Side-chain changes in a nanobody modelled against a NADAR family protein

The starting design was a 113-residue nanobody (VHH) that sat against a mostly helical patch of its target, a NADAR family protein, chiefly through its CDR2 loop.

Target sequence: MQNAKVIDFFDGEWKYLSNFYGGPIIYNCLKYGTVEAAFQAQKTLLKNVQFEFTLMTAPQAKRAGRKVLLRRDWNEVKDKIMEDLVRLKFQIPKYREVLLSTGDAELVEGNWWKDTYWGVCAGIGHNKLGKILMKIRSELRRS

Starting nanobody: QVQLQESGGGLVQPGGSLRLSCAASGTTISSLPMGWYRQAPGKERELVASIFISGITIYAESVEGRFTISRDNVKNTLYLQMNSLKPEDTAMYYCRDLLTDSWGQGTQVTVSS

All structures and outcomes described here were computed, and none was measured in an experiment. Numbering is sequential along each chain and follows no antibody scheme.

In CDR2, Phe52 lay against target Glu52 and Met56. The backbones of binder Ile53 and Ser54 were hydrogen-bonded to target Glu52, as was the Ser54 side chain. Binder Ile56 rested on target Ala64, and binder Ile58 on target Met56, Gln60 and Ala64, while binder Thr57 and Tyr59 made backbone hydrogen bonds to target Lys67 and Arg63, respectively. Outside this loop, Pro33 of CDR1 met target Leu55 and Leu99 of CDR3 met target Phe51. Framework Leu47 leaned on target Gln60, and framework Glu64 formed a salt bridge with target Arg63. Each candidate was compared with the parent sequence, meaning the best design up to that point.

The first candidate, Phe52→Trp in CDR2, was predicted to be deleterious. Phenylalanine had lain against target Glu52 and Met56, whereas the tryptophan variant could not be placed reliably on the target. The larger indole may not have fitted the space, and the change was dropped.

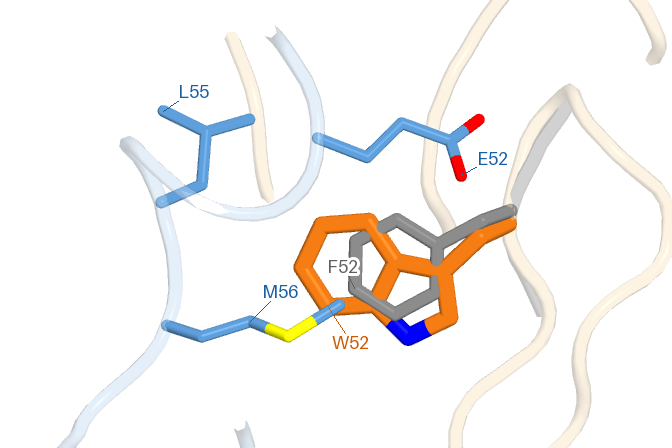
Phe52→Trp, with the old side chain in gray, the new one in orange, and target Glu52, Leu55 and Met56 in blue. Throughout, dashed lines are the polar contacts of just the one model drawn; the discussion ignores those that don't recur across predictions.

Pro33→Gln in CDR1, combined with Phe52→Tyr in CDR2, was computed to be unfavorable. The original residues had covered target Leu55, Glu52 and Met56 between them, and no dependable arrangement emerged for their replacements. This candidate alone could not show which change was responsible.

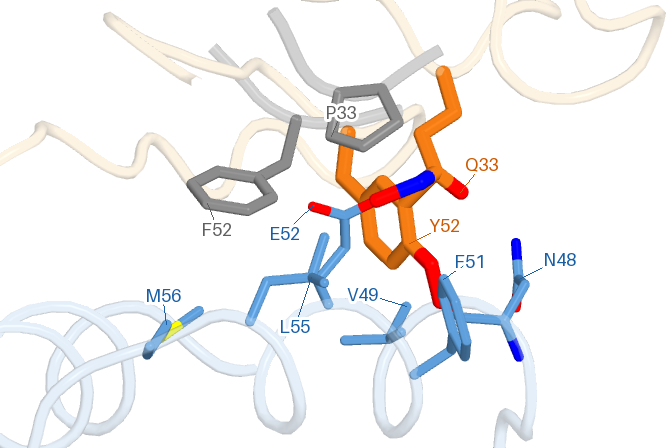
Pro33→Gln and Phe52→Tyr, with nearby target residues including Glu52, Leu55 and Met56.

With Leu99→Gly in CDR3, the modelled interaction got weaker. Leucine had supplied a nonpolar partner for the ring of target Phe51, and the glycine variant's position was uncertain. Losing that hydrophobic contact, perhaps along with some loop rigidity, was a likely cause.

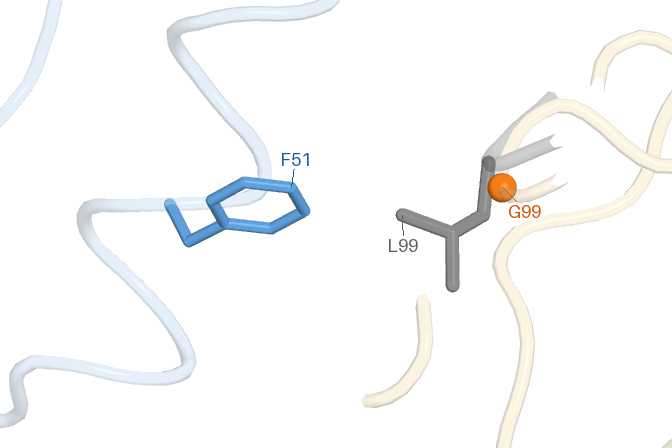
Leu99→Gly, overlaid on the parent's pose beside target Phe51.

Phe52→Ile was predicted to diminish binding. No trustworthy complex was obtained to show what became of the contacts with target Glu52 and Met56. Isoleucine is hydrophobic but branched, so the result suggested that a flat ring mattered here beyond nonpolar character alone.

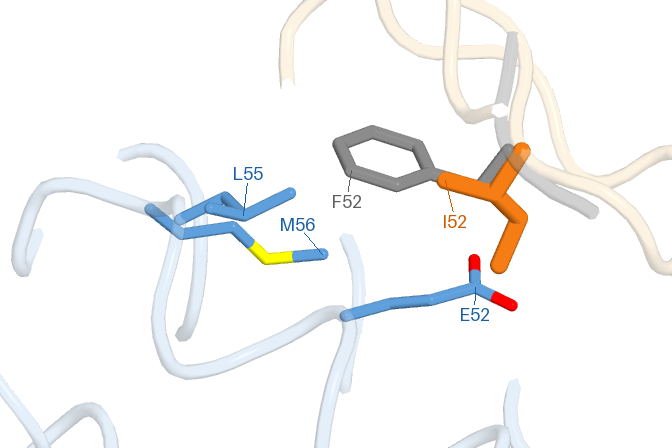
Phe52→Ile, superimposed on the parent's pose with target Glu52, Leu55 and Met56.

The CDR2 change Ile53→Tyr was predicted to be damaging. Isoleucine had engaged target Glu52 through its backbone, and the tyrosine variant had no well-defined placement. A bulky ring may have disturbed the close approach that this hydrogen bond requires.

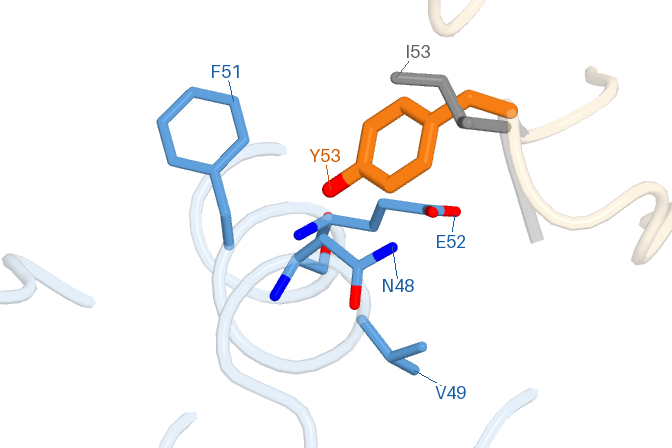
Ile53→Tyr, laid onto the parent's pose near target Asn48, Val49, Phe51 and Glu52.

A candidate pairing Pro33→Glu in CDR1 with Leu98→Lys in CDR3 was computed to be unfavorable. Binder Pro33 had rested on target Leu55, which binder Leu98 only grazed, and the altered nanobody could not be positioned with confidence. Charges beside a nonpolar leucine may have been costly, although the two effects were not separated. The starting design remained the parent sequence.

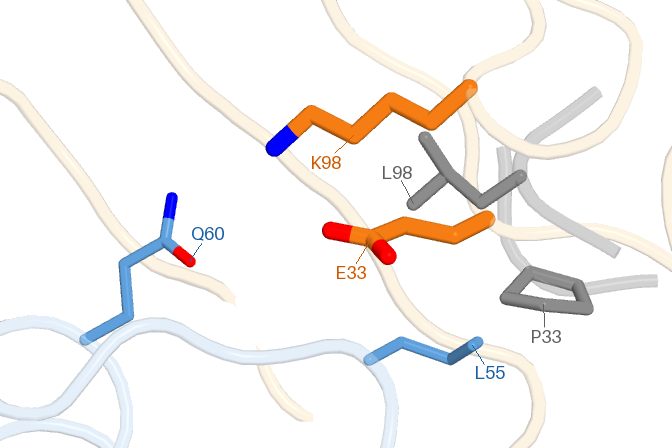
Pro33→Glu and Leu98→Lys, shown with target Leu55 and Gln60.

Ile53→Val was predicted to be beneficial. The backbone hydrogen bond to target Glu52 was present before and after, so the contacts did not explain the gain. Valine keeps the branching of isoleucine with one carbon fewer and may simply have been easier to accommodate. Val53 was carried forward in the new parent sequence.

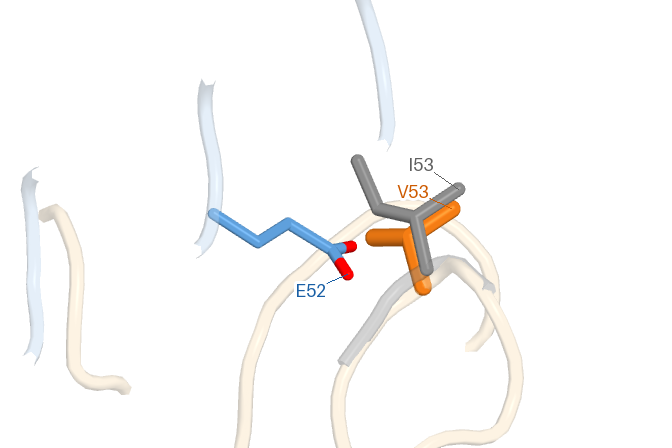
Ile53→Val next to target Glu52.

Ile56→Val, also in CDR2, was predicted to be strongly deleterious. Isoleucine had rested on target Ala64, and the shortened variant yielded no reliable complex. Alanine offers only a methyl group, so the extra reach of isoleucine may have been needed to meet it. The same small trim thus had opposite effects at two positions in one loop, and Ile56 was kept.

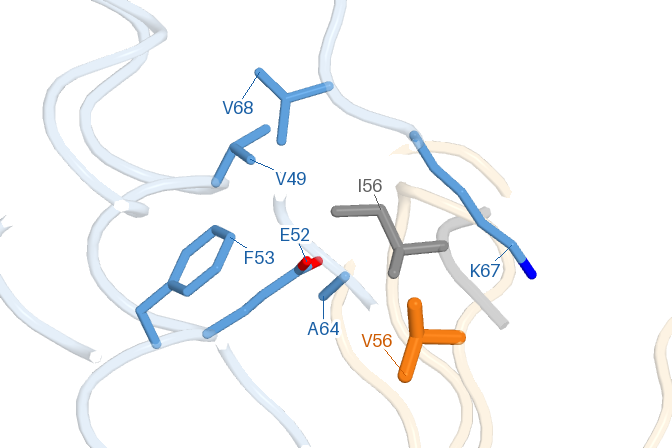
Ile56→Val among target residues including Val49, Ala64, Lys67 and Val68.

Phe52→Tyr, made alone on the Val53 parent sequence, was predicted to boost binding greatly. Phenylalanine in this parent lay against target Glu52, Leu55 and Met56, and tyrosine met the same residues, leaving the size of the gain unexplained. Tyrosine preserves the six-membered ring and adds a hydroxyl, which may suit a partly polar surface. The result cast suspicion on Gln33 in the earlier pairing, although that candidate also differed at binder position 53. Tyr52 joined the parent sequence.

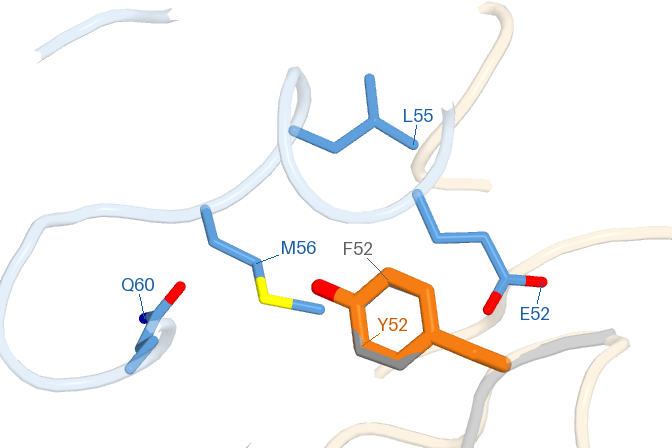
Phe52→Tyr with target Glu52, Leu55, Met56 and Gln60.

Together, the CDR2 changes Val53→Pro and Tyr59→Ala were predicted to be neutral. Proline, which has no backbone NH, lost the hydrogen bond to target Glu52 and only brushed that residue. Binder Tyr59 had by then only marginal contact with target Arg63, whereas alanine made a backbone hydrogen bond to it. Target Leu55 also gained contact with binder Leu99 and lost it with binder Tyr52. These shifts may have offset one another, and neither change was retained.

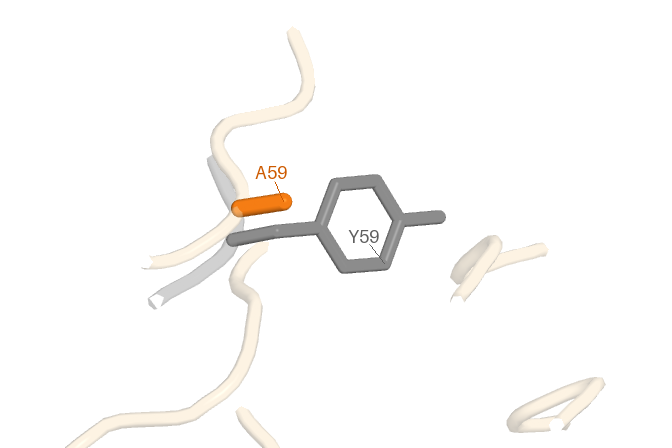
Tyr59→Ala, with no target residue near enough to be drawn.

When Pro33→Asn in CDR1 was combined with Tyr59→Glu in CDR2, the modelled interaction got stronger. Asparagine lay against target Leu55 as proline had, while glutamate exchanged a glancing contact with target Arg63 for a salt bridge with target Lys67. Elsewhere, binder Ile56 lost its close fit against target Ala64. The new charge pair was a plausible contributor, but neither change was tested alone. Both entered the parent sequence.

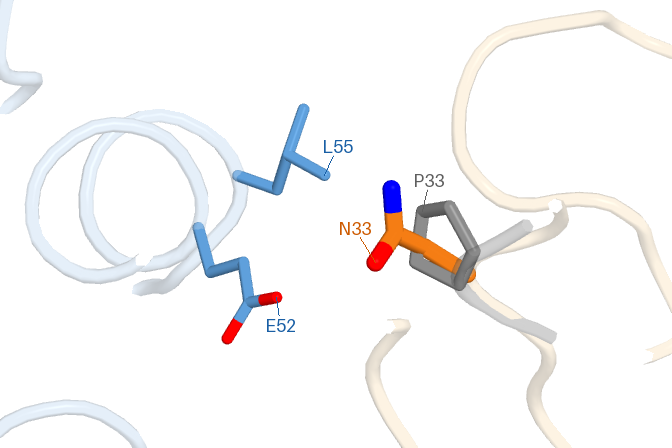
Pro33→Asn beside target Glu52 and Leu55.

Tyr52→Lys in CDR2 with Leu99→Tyr in CDR3 was computed to be highly unfavorable. The tyrosine ring had spanned target Glu52, Leu55 and Met56, and leucine had met target Phe51, but the variant's placement was unresolved. A flexible, charged lysine may have been a poor substitute for the ring, or tyrosine too bulky at binder position 99. Both changes were discarded.

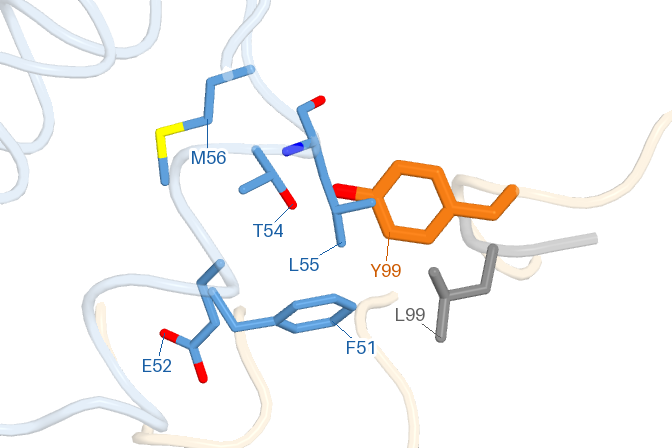
Leu99→Tyr, overlaid on the parent's pose with target residues including Phe51, Thr54 and Leu55.

Ile56→Thr was predicted to diminish binding sharply. In this parent, isoleucine made only light contact with target Val49, Glu52, Ala64 and Val68, and threonine kept just a faint touch on target Glu52. Such slight contacts did not readily account for so large a loss. Taken with the valine result, however, it suggested that this mostly nonpolar patch favored the full length of isoleucine.

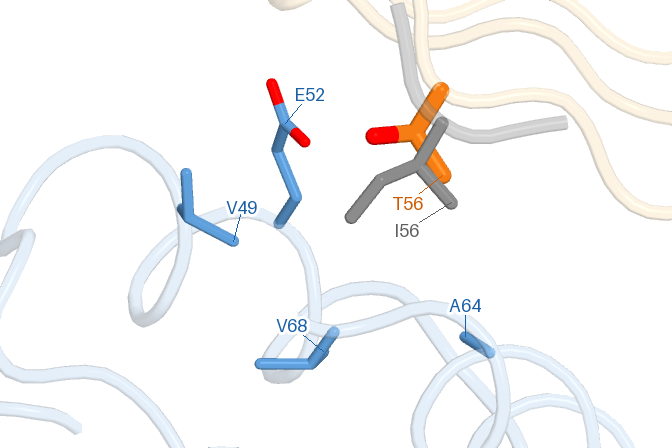
Ile56→Thr with target Val49, Glu52, Ala64 and Val68.

The modelled interaction became much weaker with Leu99→Asp. Where leucine had sat firmly against target Phe51, aspartate only skimmed target Phe51 and Leu55. A short, charged side chain is a poor partner for these hydrophobic residues, and, as with glycine, the loss of nonpolar contact was the probable cause.

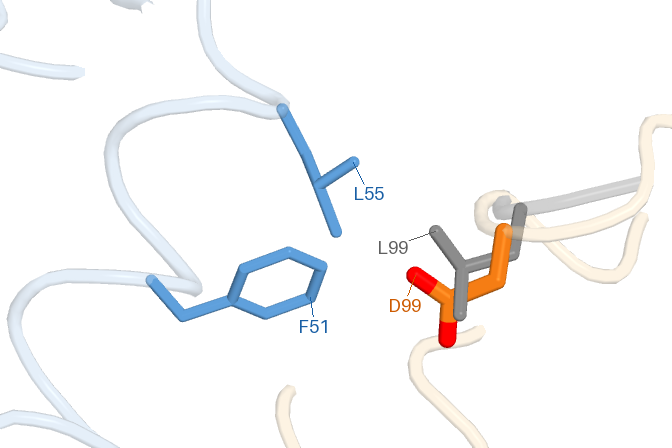
Leu99→Asp near target Phe51 and Leu55.

Ser54→Gly in CDR2 was predicted to be severely damaging. Serine had hydrogen-bonded to target Glu52 through both backbone and side chain, and no credible arrangement was found for the glycine variant. Removing the hydroxyl presumably cost the side-chain bond and may also have loosened the loop.

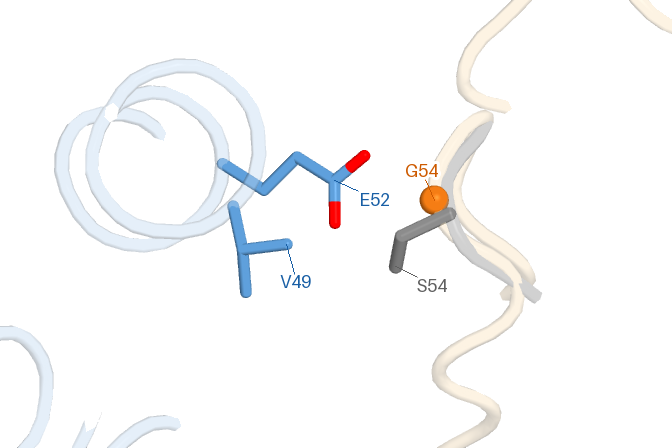
Ser54→Gly beside target Val49 and Glu52.

Ser54→Asp was computed to be strongly unfavorable. The serine hydrogen bonds to target Glu52 gave way to a complex too uncertain to interpret. Aspartate normally cannot donate a side-chain hydrogen bond and would be expected to repel the glutamate, so both replacements at this position pointed to a need for the hydroxyl. Ser54 was kept.

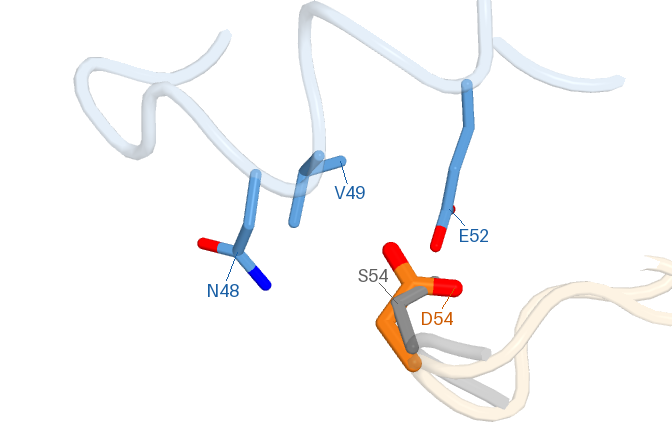
Ser54→Asp, superimposed on the parent's pose with target Asn48, Val49 and Glu52.

The best design overall carried Pro33→Asn, Phe52→Tyr, Ile53→Val and Tyr59→Glu. Its modelled interaction was far stronger than that of the starting design, and its interface was predicted with confidence.

Final nanobody: QVQLQESGGGLVQPGGSLRLSCAASGTTISSLNMGWYRQAPGKERELVASIYVSGITIEAESVEGRFTISRDNVKNTLYLQMNSLKPEDTAMYYCRDLLTDSWGQGTQVTVSS

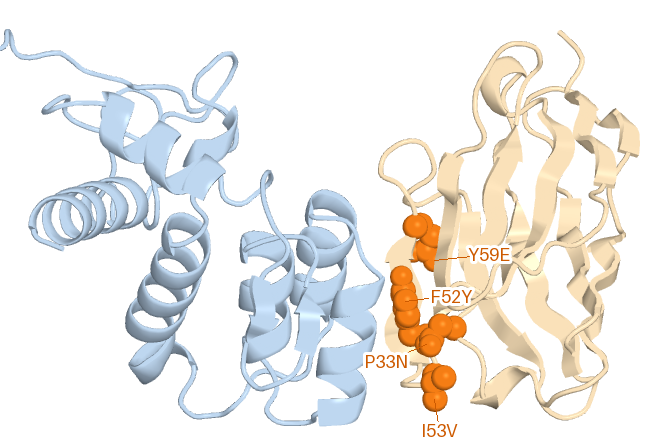
The whole final complex, with the target in pale blue, the binder in pale orange and the side chains that differ from the start as orange spheres.

For this target, the predictions favored an interface carried by CDR2. They preferred tyrosine at binder position 52, lying across target Glu52, Leu55 and Met56, followed by a compact valine at 53 and serine at 54, both hydrogen-bonded to target Glu52. They also favored full-length hydrophobic side chains at binder Ile56, near target Ala64, and at binder Leu99, against target Phe51. Binder Asn33 on target Leu55 and binder Glu59 opposite target Lys67 were favored as a pair. Binder Leu47, Thr57 and Ile58 contacted the target in both the starting and final designs but were never varied.

On the binder, the predictions argued against tryptophan or isoleucine at 52, tyrosine at 53, glycine or aspartate at 54 or 99, and shorter side chains at 56. Glutamine or glutamate at 33, lysine at 52 or 98, and tyrosine at 99 appeared only in unfavorable pairs, so the case against each of them was less certain.